# Variants of an antibody Fv against a bacterial Fe(2+)-trafficking protein

Target, a bacterial Fe(2+)-trafficking protein or one domain of it: MSFTCKRCGQNEGQFEKTPYPGPYGSTILENTCQSCWNEWFDASLIMLNEYRMNLLDPRHAELYDRQMLAFLGLSESEEDDPNLILKPPENPPH

Starting Fv: VH: QVQLVQSGAEVKKPGASVKVSCKASGYTFTDADINWMRQAPGQGLEWMGWIDPDSGETTYADKFQGRVTFTLDTSISTAYMELSRLRSDDTAVYYCARDSGKWLPDLQVFFIWGQGTLVTVSS VL: DVVMTQSPLSLPVTLGQPASISCRSSQSLENENYPKLLHWYLQKPGQSPQLLIYLAMVHGSGVPDRFSGSGSGTDFTLKISRVEAEDVGVYYCMQDVTEPYTFGQGTKLEIK

In silico complex, binder last:
Amino acid sequence: MSFTCKRCGQNEGQFEKTPYPGPYGSTILENTCQSCWNEWFDASLIMLNEYRMNLLDPRHAELYDRQMLAFLGLSESEEDDPNLILKPPENPPH
Amino acid sequence: QVQLVQSGAEVKKPGASVKVSCKASGYTFTDADINWMRQAPGQGLEWMGWIDPDSGETTYADKFQGRVTFTLDTSISTAYMELSRLRSDDTAVYYCARDSGKWLPDLQVFFIWGQGTLVTVSS
Amino acid sequence: DVVMTQSPLSLPVTLGQPASISCRSSQSLENENYPKLLHWYLQKPGQSPQLLIYLAMVHGSGVPDRFSGSGSGTDFTLKISRVEAEDVGVYYCMQDVTEPYTFGQGTKLEIK
Repeated sequence: MSFTCKRCGQNEGQFEKTPYPGPYGSTILENTCQSCWNEWFDASLIMLNEYRMNLLDPRHAELYDRQMLAFLGLSESEEDDPNLILKPPENPPH
Repeated sequence: QVQLVQSGAEVKKPGASVKVSCKASGYTFTDADINWMRQAPGQGLEWMGWIDPDSGETTYADKFQGRVTFTLDTSISTAYMELSRLRSDDTAVYYCARDSGKWLPDLQVFFIWGQGTLVTVSS
Repeated sequence: DVVMTQSPLSLPVTLGQPASISCRSSQSLENENYPKLLHWYLQKPGQSPQLLIYLAMVHGSGVPDRFSGSGSGTDFTLKISRVEAEDVGVYYCMQDVTEPYTFGQGTKLEIK
């Protein structure tokens, strides 16, 4: 299998089915290992609680998705979002 | 503004069926599952199952399998729960609830609940 | 089925004092994707349940900071730092690890 995690670069730990169904589900399945997904999830709980985010609010739900993509190294446009809470990885995927 | 509004109270005889509606507003109806719970008078909460408005897939708790059916009318953002062959111990308040949806997938976090529908089954 | 056991079942509290509710599960509330599959709901008198805490620690929308959740594995706790009159009702924990999803028996919080 030619799997490489976009966040950490390892070749192991690919999911058998996406952990995040929806428009980003296949992207995560193809590019994110279980370890990096778990790190995102832990960070996301802290983010949700610290910023009192309400995922029923479409703006907060959109922000959640942007934070997820940025954290996992799957974002195309990291630098210009003043609302980006979590930093992109130091070694951007290529 | 996310809301689930349920149909009104019902009185039924044993052996009948009841159909409770749950109308969603304030969000895209297919973004989250609708779960059904019930609460008998003076008792705790009991999960009955869920329906996925996107796929139509359903799951029913074993206790209700064969007696309960969940359906949808996506054109009016409404879910329905039908319980058949009613018994007196089906007397309860029935709730619909919206779960976490796509942002916390495979989680049953009930962010919004309907106001409840009292179903009384008596002879 | 996963059995959820709450303690205490009845909780009389003096206004302004802290309260603590325990929830124990018959198996660990984690899977490969989620580490803390435990949620808390409050049902105020005459109302439908409302979300308080999800994933053991995350506040639901509009939930005051005096509520907090903690725990892992099979043992979870909901704390109220200073009880207010509006906190009266029945508190339920719920496991989300496997179907059928099950609730604790409820803890009735009352002002004494």

HC and LC mark the binder's heavy and light chains, each numbered sequentially. All structures and effects on binding are computed, not measured.

The site combines target helices, carrying Phe41, Leu45, Leu48, Asn49 and Ala61, with loops around target Tyr20 and Leu55. HC CDR3 reaches both loops, LC CDR1 meets target Phe41, and LC CDR2 lies along the same helix. LC Val63 and Asp65, in the framework, hold target Arg52 through a backbone hydrogen bond and a salt bridge, respectively. Each variant is compared with its parent, the best design so far.

## 1. LC Asn33

The mutation is LC asparagine 33 to phenylalanine, in CDR1, where the asparagine only grazes target Phe15. Carrying it, the Fv is predicted to be a stronger binder than the parent.

LC Phe33 rests against target Phe15, Thr18 and Pro19. The ring probably covers nonpolar loop surface that the small amide leaves open. This variant becomes the parent.

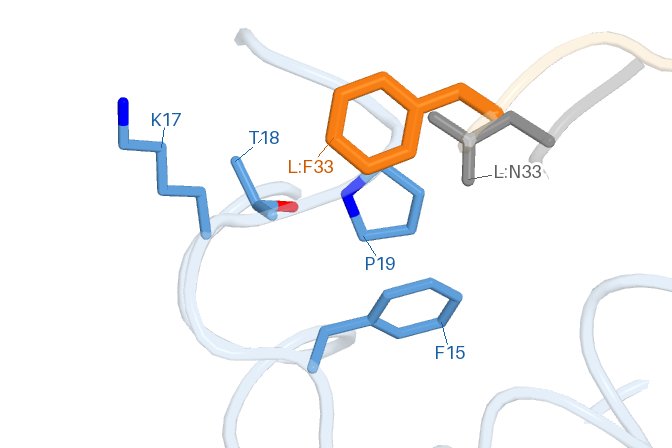
LC asparagine 33 (gray) to phenylalanine (orange), with target Phe15, Lys17, Thr18 and Pro19 in blue. Each close-up shows one of several predicted models, with close polar atoms joined by dashes; the text follows the consensus of the predictions, so the two can differ.

## 2. HC Leu104, HC Ile112 and LC Glu32

HC leucine 104 goes to valine, HC isoleucine 112 to tryptophan and LC glutamate 32 to leucine. The HC residues contact target Leu55 and Leu56, respectively, and the glutamate brushes target Phe15. In this variant, the modelled interaction is strongly disfavoured.

No reliable pose emerges. Crowding by the tryptophan is possible, but the mutations cannot be separated. The parent stays.

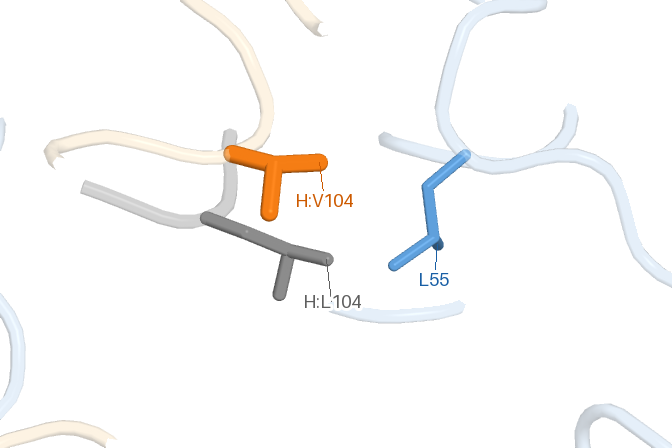
HC leucine 104 to valine, beside target Leu55.

## 3. HC Arg98

HC arginine 98, which lies against target Leu56 at the base of CDR3, changes to lysine. With lysine in place, the target is expected to be engaged less well than by the parent.

HC Lys98 hardly reaches target Leu56. Since the charge is conserved, arginine's length and flat guanidinium group probably matter. Arginine is kept.

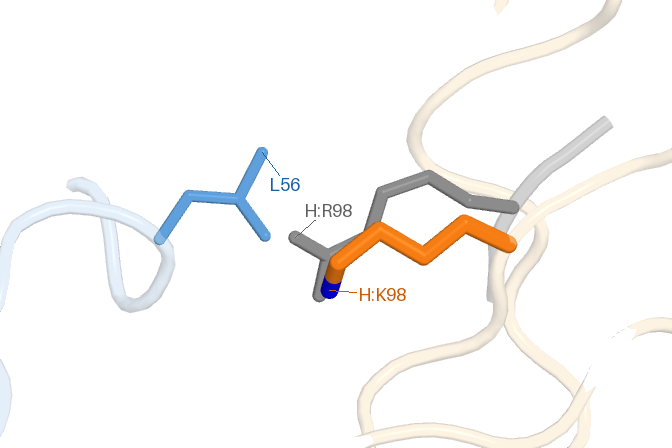
HC arginine 98 to lysine, beside target Leu56.

## 4. LC Val58

LC valine 58 to tyrosine alters a CDR2 residue seated on target Leu45 and Leu48. Evaluated computationally, the mutation hurts binding severely.

The Fv cannot be placed with confidence. The likely reason is that a space suited to valine, tight against the helix, cannot take a phenol ring. Valine is kept.

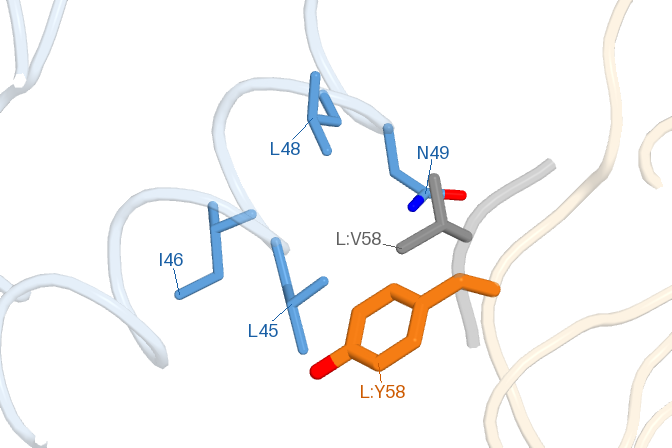
LC valine 58 to tyrosine, with target Leu45, Ile46, Leu48 and Asn49.

## 5. HC Trp103 and LC Glu30

HC tryptophan 103 goes to leucine and LC glutamate 30 to aspartate. The tryptophan touches target Leu55, His60, Ala61 and Tyr64 and hydrogen-bonds to the Ala61 backbone; the glutamate has no lasting contact. This variant is predicted to outbind the parent, and replaces it.

HC Leu103 keeps target Leu55 and Ala61 and gains a backbone hydrogen bond to target Tyr20. LC Tyr34 now bonds to the backbone of target Pro19, while LC Asp30 makes no steady contact. The smaller leucine may let the binder settle against this target loop, though neither mutation is tested alone.

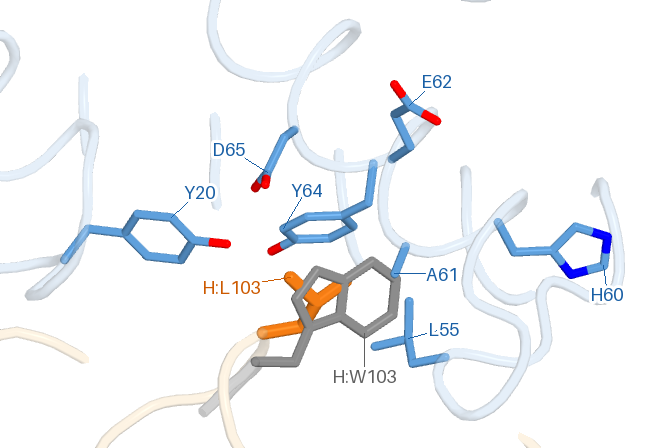
HC tryptophan 103 to leucine, with target residues including Tyr20, Leu55, Ala61 and Tyr64.

## 6. HC Leu104, LC Phe33 and LC Met57

The mutations are HC leucine 104 to threonine, LC phenylalanine 33 to asparagine and LC methionine 57 to phenylalanine. On the target, the leucine meets Leu55, the phenylalanine covers Phe15 and Lys17 to Pro19, and the methionine meets Leu45 and Asn49. What follows for predicted binding is a large impairment.

HC Thr104 scarcely reaches target Leu55. LC Asn33 retains only target Pro19 and a backbone hydrogen bond to target Trp37, while LC Phe57 adds contact with target Ile46 and Asn49. Given variant 1, losing the LC Phe33 ring probably explains part of the drop. The parent stays.

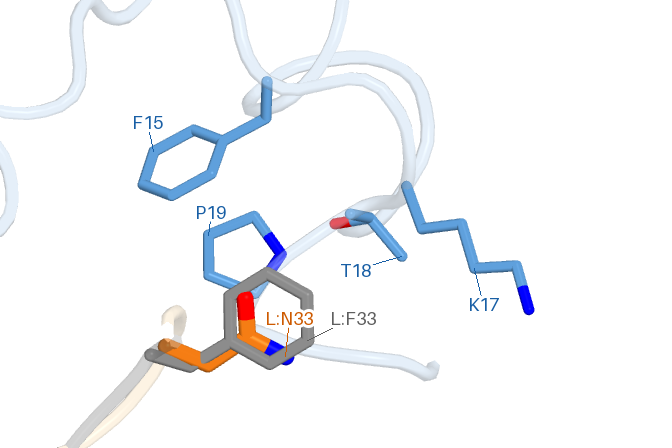
LC phenylalanine 33 to asparagine, with target Phe15, Lys17, Thr18 and Pro19.

## 7. HC Leu103, HC Pro105 and LC Pro35

HC leucine 103 returns to tryptophan, HC proline 105 goes to leucine and LC proline 35 to serine. On the target, the old leucine contacts Tyr20, Leu55 and Ala61, the HC proline Tyr20 and Pro21, and the LC proline Phe41. Carrying all three, the Fv is predicted to bind more strongly than the parent.

HC Leu105 lies against target Tyr20 and Trp37, HC Trp103 meets target Pro58, and HC Leu104 gains target Ala61. LC Ser35 only skims target Phe41 and Asp42. Removing the prolines may let the loops reseat, bringing leucine onto aromatic surface, but no single mutation can be credited. This is the new parent.

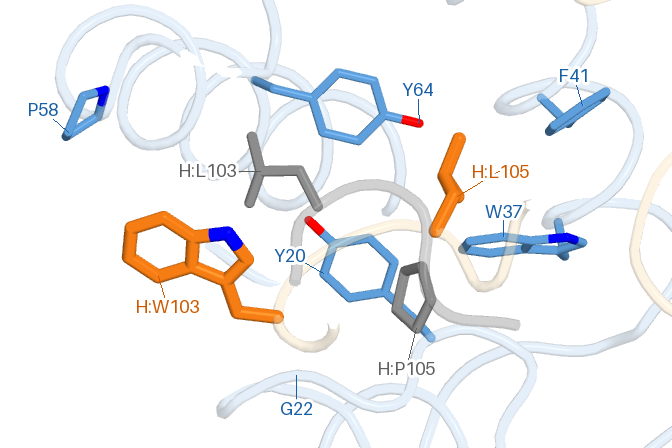
HC leucine 103 to tryptophan and proline 105 to leucine, with the old binder laid onto the new pose near target Tyr20, Trp37 and Pro58.

## 8. HC Leu105 and LC Val58

HC leucine 105, on target Tyr20 and Trp37, goes to methionine, and LC valine 58, on target Leu45 and Leu48, goes to tyrosine. With this pair, the computed interaction is heavily disfavoured.

There is no dependable pose. The tyrosine alone does the same in variant 4, so it probably suffices here, and the methionine's effect is unknown. Neither is kept.

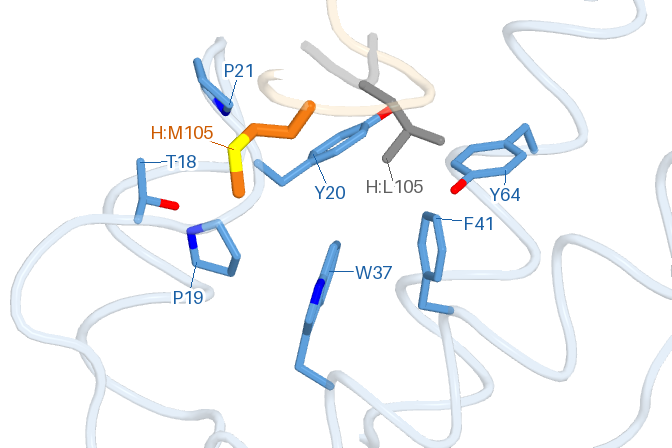
HC leucine 105 to methionine, with target residues including Tyr20, Trp37 and Phe41.

## 9. LC Phe33, Tyr54 and Val58

LC phenylalanine 33 goes to aspartate, tyrosine 54 to valine and valine 58 to proline. The phenylalanine covers the target's Phe15 loop, the framework tyrosine brushes target Leu48, Met53 and Leu55, and the valine sits on target Leu45 and Leu48. With these mutations in place, modelled engagement is much poorer than the parent's.

The pose is too uncertain to read. Aspartate puts charge by a largely nonpolar patch and proline may distort CDR2, but any of the three could contribute. The parent stays.

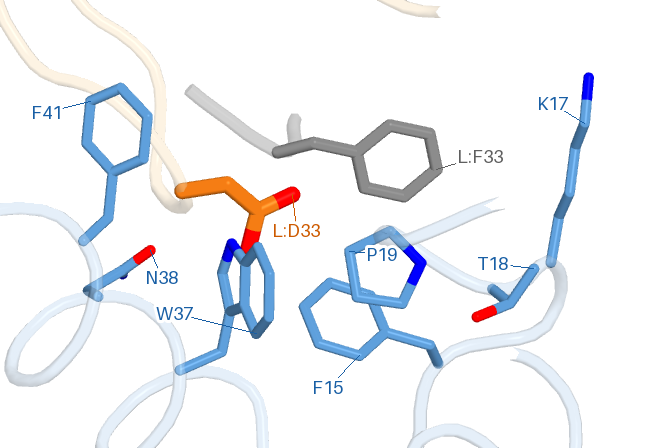
LC phenylalanine 33 to aspartate, with the variant laid onto the parent's pose near target Phe15, Pro19 and Trp37.

## 10. HC Leu105

HC leucine 105 to valine shortens the side chain touching target Tyr20 and Trp37. On evaluation, the mutation neither clearly helps nor hurts predicted binding.

HC Val105 meets target Pro21 instead, so one nonpolar contact may stand in for another. The parent keeps leucine.

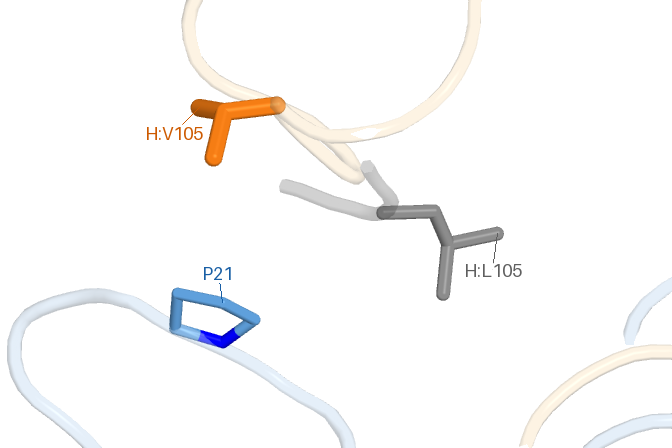
HC leucine 105 to valine, with the old binder laid onto the new pose beside target Pro21.

## 11. HC Leu105, LC Phe33 and LC His59

HC leucine 105 goes to arginine, LC phenylalanine 33 to tyrosine and LC histidine 59 to phenylalanine. On the target, the leucine meets Tyr20 and Trp37, the phenylalanine covers the Phe15 loop, and the histidine hydrogen-bonds to Asn49 and touches Arg52. The variant roughly matches the parent in predicted binding.

LC Tyr33 keeps most ring contacts and bonds to the backbone of target Lys17. LC Phe59 loses the side-chain bond to target Asn49 but keeps the backbone one. HC Arg105 only grazes target Pro21, HC Leu104 loses its contacts, and HC Trp103 gains target Leu55 and Tyr64. Gains and losses may cancel. The parent stays.

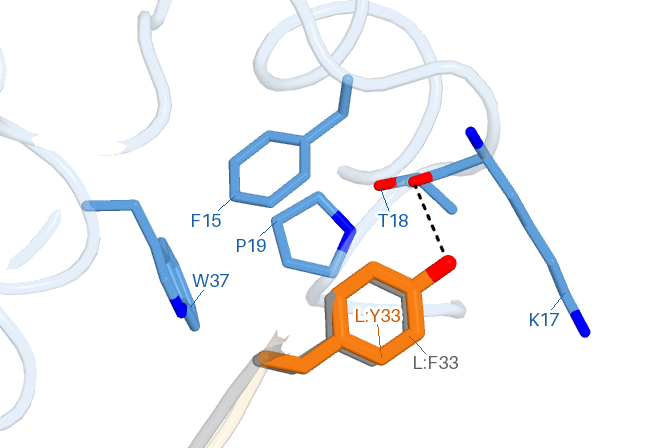
LC phenylalanine 33 to tyrosine, with target Phe15, Lys17, Thr18, Pro19 and Trp37.

## 12. HC Ser100, Trp103 and Leu104

The mutations are HC serine 100 to aspartate, tryptophan 103 to phenylalanine and leucine 104 to serine. The old serine brushes target Leu56, the tryptophan meets target Pro58, and the leucine touches target Leu55 and Ala61. What follows for computed binding is essentially no net effect.

All three new residues make only glancing contact. The contacts do not explain why the lost packing costs so little. None is carried forward.

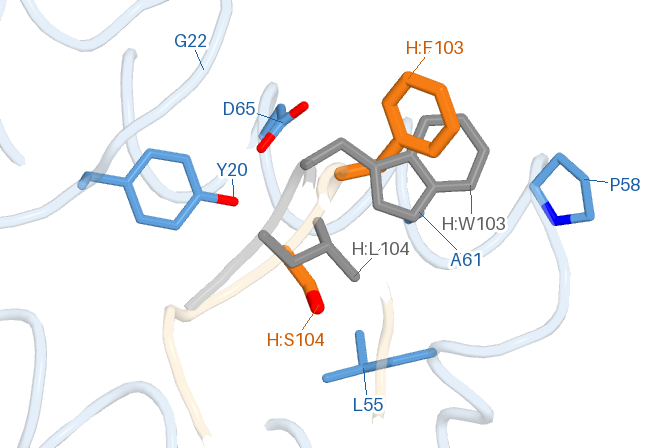
HC leucine 104 to serine and tryptophan 103 to phenylalanine, near target Tyr20, Leu55, Pro58 and Asp65.

## 13. HC Leu105, LC Tyr34 and LC Met57

HC leucine 105 goes to alanine, LC tyrosine 34 to glycine and LC methionine 57 to phenylalanine. On the target, the leucine contacts Tyr20 and Trp37, the tyrosine Phe41 and the Pro19 backbone, and the methionine Leu45 and Asn49. Carrying these, the Fv is expected to be a weaker binder than the parent.

HC Ala105 and LC Gly34 hardly reach the target, while LC Phe57 preserves the methionine's contacts. LC Ser35 gains target Phe41, but packing at target Leu45, Arg52 and Ala61 thins. Truncating two large side chains is a plausible cause, though not an isolated one. The parent stays.

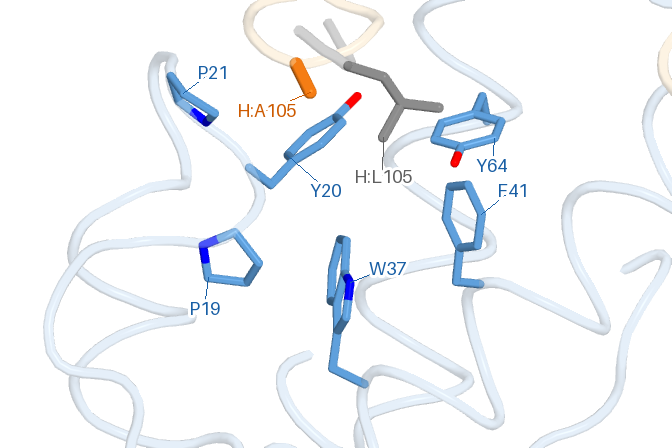
HC leucine 105 to alanine, near target Tyr20, Pro21 and Trp37.

## 14. HC Leu104

HC leucine 104, against target Leu55 and Ala61, changes to methionine. In this variant, the predicted interaction is largely unaffected.

HC Met104 keeps only target Leu55, suggesting that the Ala61 contact adds little. Leucine is kept.

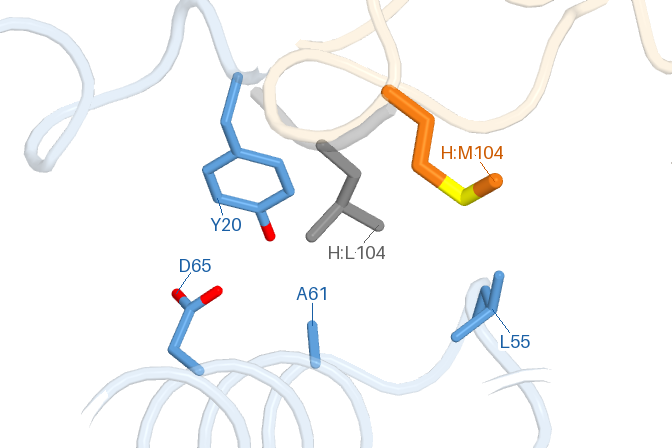
HC leucine 104 to methionine, with target Tyr20, Leu55, Ala61 and Asp65.

## 15. HC Trp103, HC Leu104 and LC Asn31

HC tryptophan 103 goes to tyrosine, HC leucine 104 to serine and LC asparagine 31 to aspartate. The tryptophan meets target Pro58 and the leucine target Leu55 and Ala61; the asparagine has no persistent contact. With these in place, the modelled target is engaged about as well as by the parent.

HC Tyr103 shifts to target Pro23, HC Ser104 skims target Tyr20 and Pro21, and LC Asp31 stays clear. HC Leu105 gains target Phe41, so CDR3 may compensate by rearranging. The parent stays.

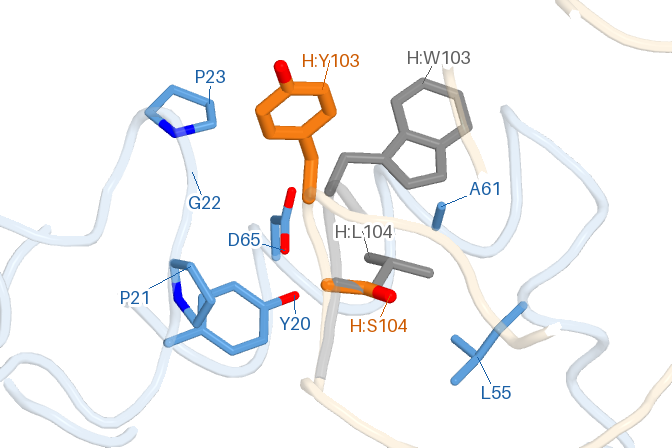
HC leucine 104 to serine and tryptophan 103 to tyrosine, near target Tyr20, Pro21, Pro23 and Leu55.

## The final design and what the target wants

The best design is variant 7: VH: QVQLVQSGAEVKKPGASVKVSCKASGYTFTDADINWMRQAPGQGLEWMGWIDPDSGETTYADKFQGRVTFTLDTSISTAYMELSRLRSDDTAVYYCARDSGKWLLDLQVFFIWGQGTLVTVSS VL: DVVMTQSPLSLPVTLGQPASISCRSSQSLDNEFYSKLLHWYLQKPGQSPQLLIYLAMVHGSGVPDRFSGSGSGTDFTLKISRVEAEDVGVYYCMQDVTEPYTFGQGTKLEIK

It differs from the start by HC Leu105 and LC Asp30, Phe33 and Ser35. Its predicted binding is far better, and its interface is modelled with confidence.

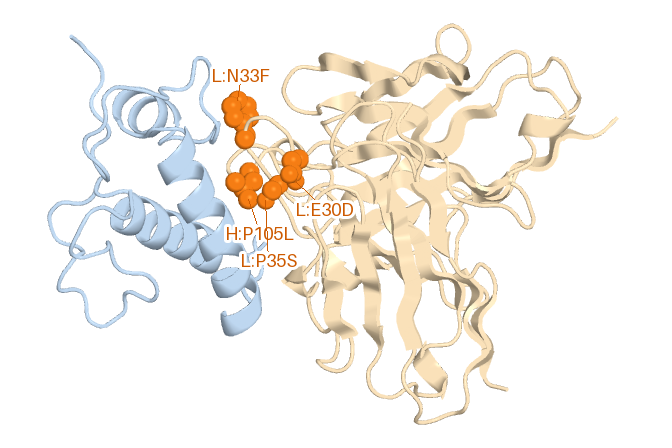
The final complex, with the target pale blue, the binder pale orange and side chains that differ from the start as orange spheres.

The predictions favour an aromatic ring at LC 33, over target Phe15 and Pro19, a compact valine at LC 58, against target Leu45 and Leu48, and arginine over lysine at HC 98. Single mutations support each of these. Less directly, they favour keeping LC Tyr34 between target Phe41 and the Pro19 backbone.

The best model also retains LC Leu55 on the helix, HC Phe111 on target Leu56, backbone bonds from LC 57 and 59 to target Asn49, and the framework's hold on target Arg52, none of them tested alone. HC 103 to 105 is more permissive: leucine or valine serves at 105, and 104 accepts methionine or, alongside other mutations, serine.

The predictions argue against tyrosine at LC 58 and a small polar residue at LC 33. Combined mutations also suggest caution with proline at LC 58, tryptophan at HC 112, and trimming LC 34 and HC 105 together.